Shaping a minibinder against a DUF4242 domain-containing protein

The surface covered on this target, a DUF4242 domain-containing protein from an Actinomycetota bacterium, consisted of an exposed strand edge beside a largely hydrophobic patch, with charged residues around the rim. A 91-residue minibinder paired its fourth strand with that edge and laid its helix across the patch.

Target sequence: MGYYMLFQHSPGAASDTPLGIHVRKADVNALCVFSSGEAAATARDAAAPDYYMEAVTPDDVVSLAAIHGVDVVALDAYQAKPTTLVRTVDVVEALTS

Starting binder: VITALLELPDGTIAQAEIEAEEDDDDGGYIFYAYLPIIKNGKQYNIPMYAYYDDDDPDDEEDIEEMLEEAVEEFQKAYEAIMEIFEAAQQQ

Predicted structure:
Amino acid sequence: MGYYMLFQHSPGAASDTPLGIHVRKADVNALCVFSSGEAAATARDAAAPDYYMEAVTPDDVVSLAAIHGVDVVALDAYQAKPTTLVRTVDVVEALTS
Amino acid sequence: VITALLELPDGTIAQAEIEAEEDDDDGGYIFYAYLPIIKNGKQYNIPMYAYYDDDDPDDEEDIEEMLEEAVEEFQKAYEAIMEIFEAAQQQ
């Protein structure tokens, strides 16, 4: 099962800018990751019509989070279901201990 | 505030403290949970948030059903995030 992300084209950058979401209540920025292309397309249509979808690997997600200084991931945001956020820094620390 | 016992897909039992708060600006609820992970004798509390941006017209609707849905989403999201970061740490 693959994961998907949405990207905004950034001419002249080493990589395009991934979609993030600011969660006001938690005052954090989260990197949006989708569990299916359908979920990504729904989010694109709802909130990010200028973004394009691309399949990503786990390595891509980790690298993008590090590059953009984001330590929270939102899974399947902008759906008709609860959006769940997970802080990745604690997970990485547990895995690398 | 509700205390829930979550069984993660790997069989680990986590005790989560779940708090529901109404978001008047967006007309929904926010569920907060912390999932403890014990590694090498040290406990890590993974903060998880579920945004229930539902247009439900009845704020007193069965919160138990909302909680159960949030718990399922917490379990799914935790498994997905662990899979992602565990795979990235392996070669």

Every structure and binding outcome here was computed, and none was measured. Each trial mutated the parent sequence, meaning the best design up to that point, and was compared with it.

1. The first trial made Y52F/E73S/A87E. Binder Y52, on the pairing strand, lay against target P82; on the helix, E73 grazed target K81, P82 and T84, and A87 met target P58. With these mutations, the modelled complex seemed more tightly bound, and the variant became the parent sequence. F52 and E87 kept the old contacts, while S73 hydrogen-bonded to target T84 and the P82 backbone. A short hydroxyl side chain may suit that close approach, though its contribution was not isolated.

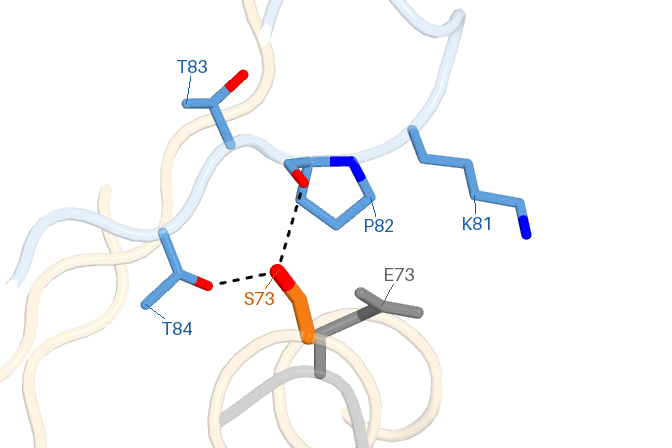
E73S beside target K81, P82, T83 and T84, with the old side chain gray, the new one orange and the target blue. In every panel, a dashed line is a polar contact in that particular model; the text goes by what most predictions agree on, which may be fewer bonds.

2. In D26E/I84M/F85L, binder loop residue D26 had formed a salt bridge with target R24. On the helix, I84 had touched target Y3, P58 and V61, and F85 had nestled among target V62, T88, V91 and V92. When these mutations were introduced, predicted binding weakened greatly. No reliable arrangement of the complex emerged. Leucine may have filled the hydrophobic patch less well than the phenyl ring.

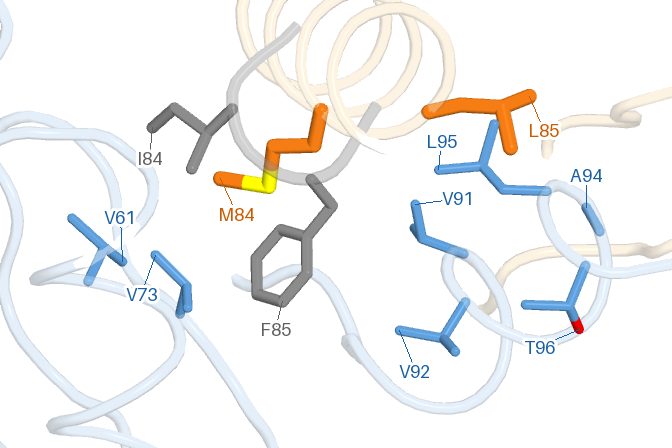
F85L and I84M, laid onto the parent's pose, near target V61, V73, V91, V92 and L95.

3. D25E lengthened a binder loop residue that only brushed target R24. The computed effect on binding was neutral, and the parent sequence stayed. E25 made a salt bridge with that arginine, but exposed ion pairs often gain little over contact with water.

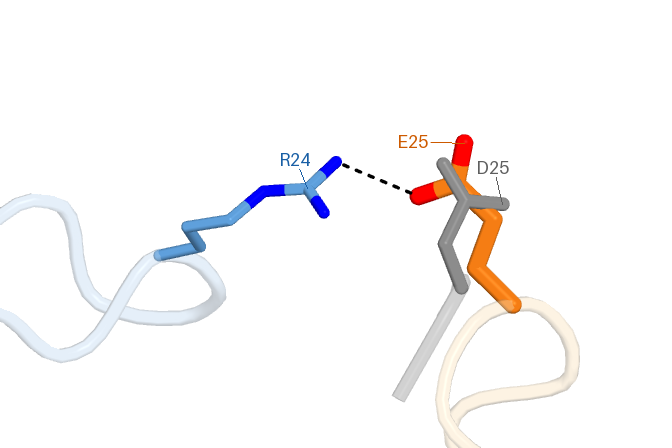
D25E beside target R24.

4. D24E/I30Q/K76S altered three parts of the binder. Loop residue D24 had no lasting partner, I30 on the third strand leaned on target K25, and helix residue K76 touched target L75 and paired with target D76. Under these mutations, the predicted interface became weaker. The binder could not be placed with confidence, so lost nonpolar contact at its positions 30 and 76 was only a possible cause.

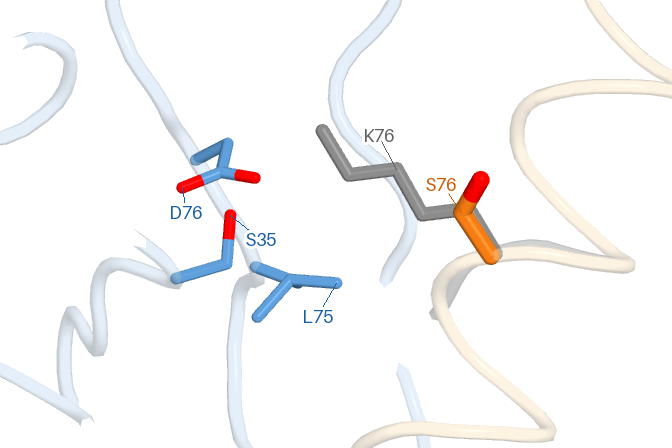
K76S near target S35, L75 and D76.

5. Before E21Q/A80D/Q91S, binder E21 on the second strand formed a salt bridge with target K25, helix residue A80 met target Y3 and L75, and terminal Q91 skimmed target D59. What the mutations produced was essentially unaltered predicted binding, and they were not kept. The salt bridge vanished and S91 found no partner. D80 hydrogen-bonded to target Y3 but sat near the like charge of target D76, so gains and losses may have cancelled.

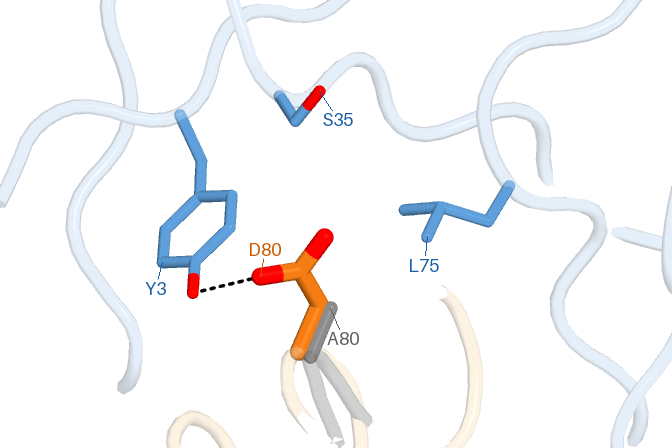
A80D near target Y3, S35 and L75.

6. P47G/K76Y/F85L replaced a proline of the pairing strand that rested on target R87 and D90, the lysine beside target L75 and D76, and the ring in the hydrophobic patch. With these mutations, the modelled complex seemed far more loosely bound. Its geometry was too uncertain to interpret, but a second severe loss involving F85L added to the suspicion against that mutation.

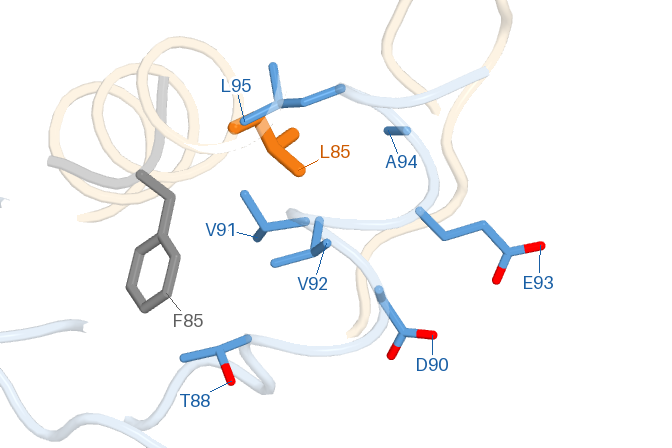
F85L, laid onto the parent's pose, near target T88, V91, V92 and L95.

7. D24E/F74H/E86F changed the binder's unengaged D24 and two helix residues, F74 against target T84 and E86 against target L95. Once they were introduced, predicted binding weakened. F86 still reached target L95, but H74 hardly met target T84, and binder M82 lost target V91, among other shifts. The more polar histidine may have seated the helix less well.

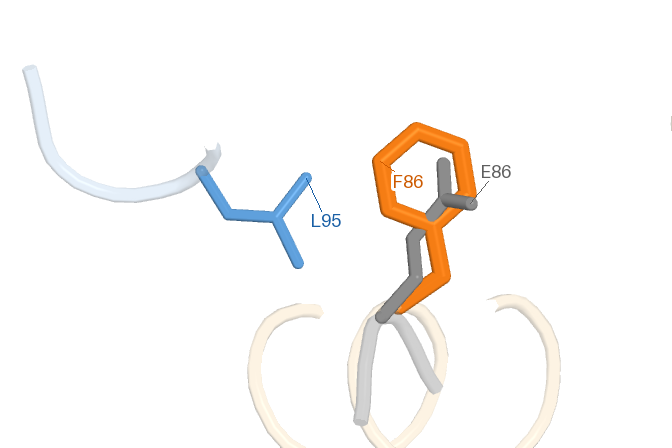
E86F beside target L95.

8. E21Q/F52I/M82Y involved the binder's salt bridge to target K25, its ring on target P82, and a helix methionine touching target V91 and L95. The predicted effect was neutral, leaving the parent sequence in place. Q21 let go of the target, I52 kept target P82, and Y82 kept only target L95. A new hydrogen bond from binder K39 to the target L95 backbone may have offset the losses.

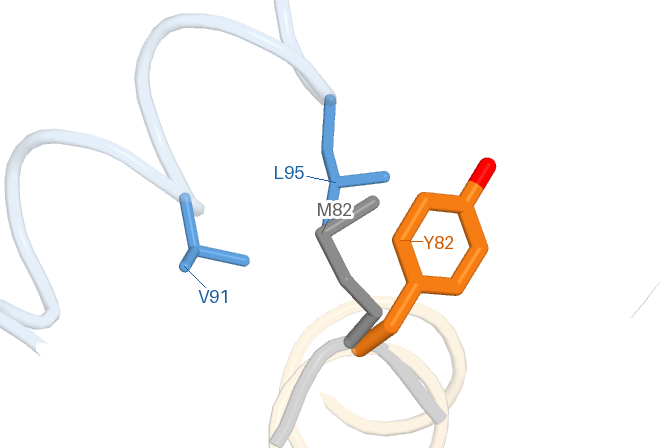
M82Y near target V91 and L95.

9. E69D/K76I/E83P fell entirely in the binder helix, where E69 touched target P82, K76 met target L75 and D76, and E83 hydrogen-bonded to target Y3. Under these mutations, the computed interface became much weaker, with no trustworthy placement of the binder. Proline was a natural suspect, since it lacks the amide hydrogen that helical hydrogen bonding needs.

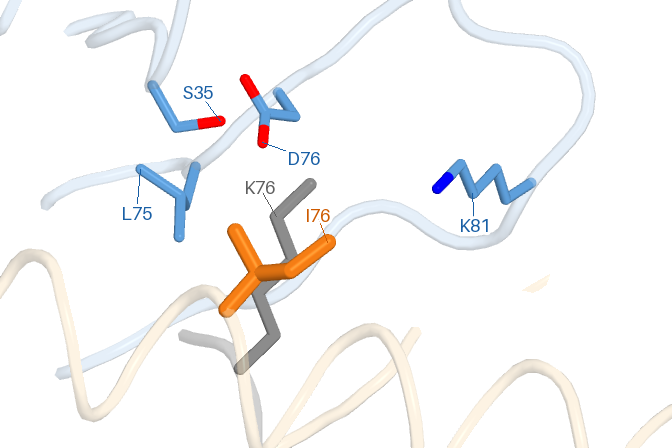
K76I near target S35, L75, D76 and K81.

10. M48Y/A88Y/Q89F added three aromatic rings. Binder M48 on the pairing strand had touched target T84 and V86; near the helix end, A88 had touched target P58 and V62, and Q89 target T96. What resulted was about the same predicted binding, and the variant was set aside. Y48 kept its partners, while Y88 moved to target L95 and T96, and F89 to target L95. The extra bulk apparently traded one set of contacts for another.

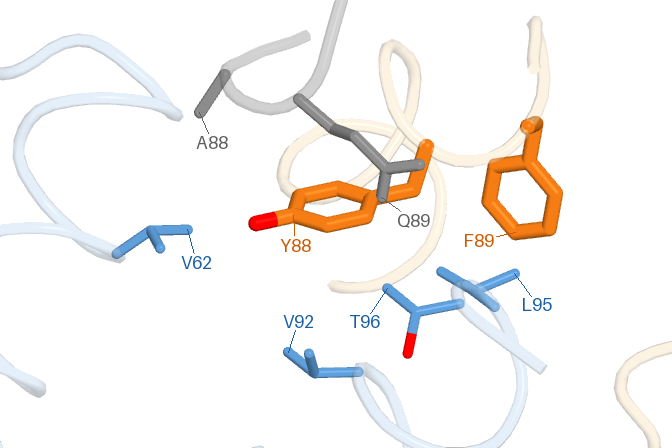
A88Y and Q89F, with the old binder laid onto the new pose, near target V62, V92, L95 and T96.

11. D26E alone extended the binder loop residue that paired with target R24. With it, the modelled complex seemed just as tightly bound, and the parent sequence stood. E26 preserved the salt bridge, suggesting that either length of acid served.

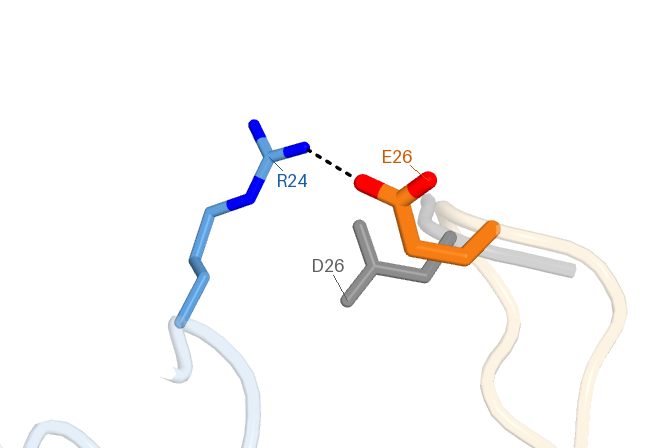
D26E beside target R24.

12. In Y51L/F74H/Q91H, binder Y51 had lain against target V23, T83 and L85 and paired its backbone with that of target T83. F74 had covered target T84, and Q91 had grazed target D59. When the mutations were introduced, predicted binding fell sharply. No dependable structure showed why, but replacing a ring on the pairing strand may have compounded a cost of F74H, already suspected in trial 7.

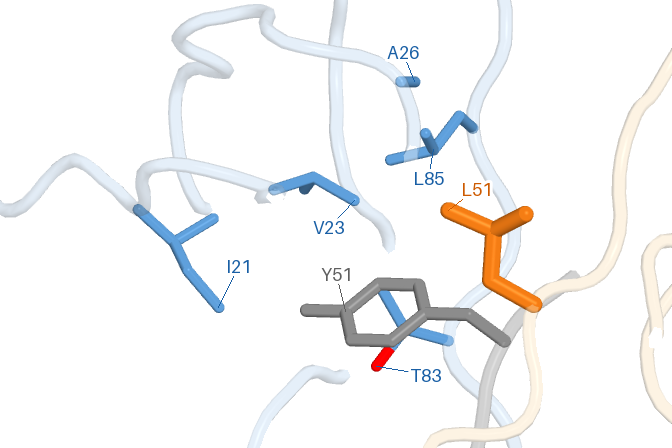
Y51L near target V23, A26, T83 and L85.

13. P47G/K76H/I84M revisited binder P47, against target R87 and D90; K76, beside target L75 and D76; and I84, on target Y3, P58 and V61. The predicted effect was strongly positive, and this became the parent sequence. G47 made backbone hydrogen bonds to the target R87 backbone and to target D90, and binder Y49 gained target V28 and R87. M84 kept the same partners, while H76 barely reached the target. Glycine supplies the amide hydrogen that proline lacks, which probably extended the strand pairing, although no mutation was isolated. P47G and I84M had each fared badly alongside F85L, pointing again to the leucine in those trials.

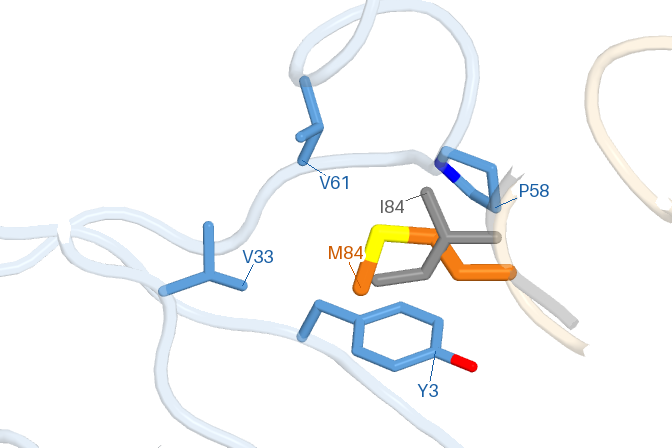
I84M near target Y3, V33, P58 and V61.

14. Y44H changed a residue of the pairing strand that rested on target E93 and A94. Under this mutation, the modelled interface became stronger, and it was carried forward. H44 retained both contacts and added a hydrogen bond to target E93. Elsewhere, binder N40 regained a bond to the target S97 backbone, and binder D25 lost target R24. The smaller polar ring seemed better placed to engage the glutamate.

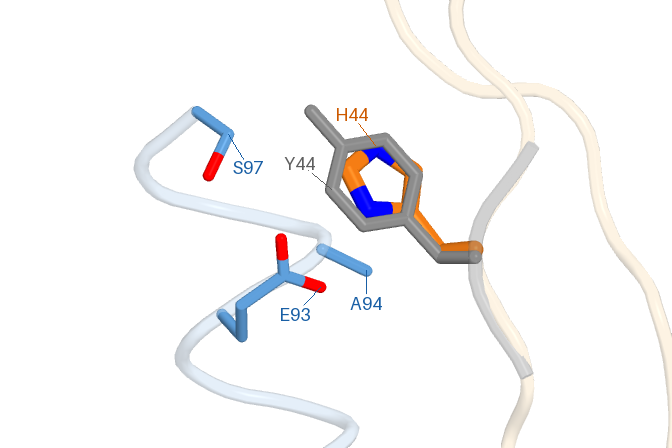
Y44H near target E93, A94 and S97.

15. Before D26E/A80V/E83S, binder D26 paired with target R24, A80 now only brushed target Y3 and L75, and E83 skimmed target M1. What these mutations produced was tighter predicted binding, and all three entered the parent sequence. V80 settled against target M1 and L75, binder Q91 gained target D59, and E26 and S83 had no lasting partners. Valine plausibly filled a nonpolar gap, but the trial could not assign it the credit.

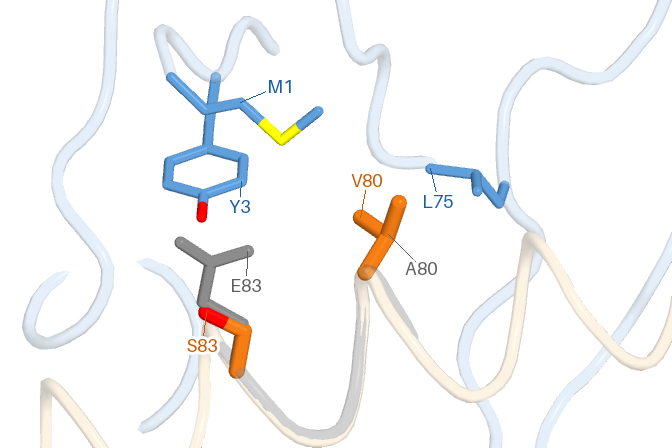
A80V and E83S near target M1, Y3 and L75.

16. F52Y restored the binder's original tyrosine where phenylalanine lay on target P82. With it, the modelled complex seemed more loosely bound, so F52 stayed. Y52 touched the same proline, and the contacts did not explain the difference; partial burial of the hydroxyl was one possibility.

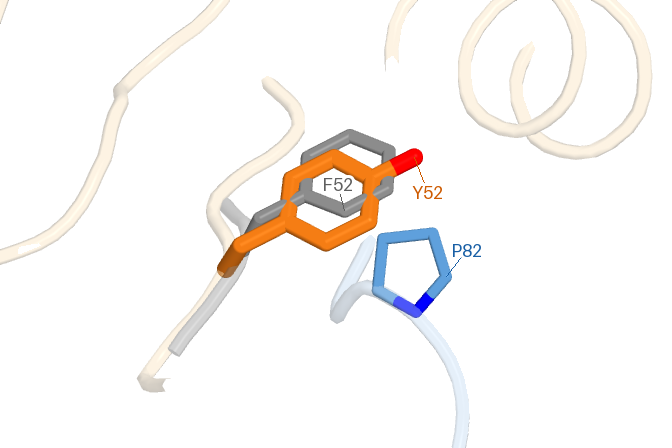
F52Y beside target P82.

The best design came from trial 15 and carried D26E/Y44H/P47G/Y52F/E73S/K76H/A80V/E83S/I84M/A87E. It was predicted to bind far better than the start, with a confidently modelled interface.

Final binder: VITALLELPDGTIAQAEIEAEEDDDEGGYIFYAYLPIIKNGKQHNIGMYAYFDDDDPDDEEDIEEMLEEAVESFQHAYEVIMSMFEEAQQQ

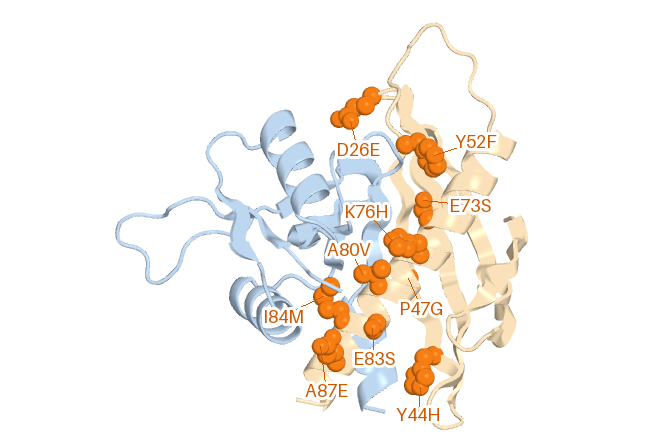
The final complex, with the target pale blue, the binder pale orange and the side chains that differ from the start as orange spheres.

The predictions favored a binder strand paired with target T83, L85 and R87 through binder positions 51, 49 and 47, with glycine offering a free backbone amide at 47. Along that strand they favored histidine at 44 for target E93 and phenylalanine over tyrosine at 52 for target P82, with the tyrosines at 49 and 51 retained. On the binder helix they favored a nonpolar face: F74 on target T84, V80 on target M1 and L75, I81 on target V73 and V86, M84 on target Y3, P58 and V61, and F85 among the target's valines.

Changes to the acids facing target R24 and K25, and extra rings at the helix end, brought no clear predicted gain. On the evidence of combined mutations only, the predictions argued against leucine at binder positions 51 and 85, histidine at 74, and proline within the helix.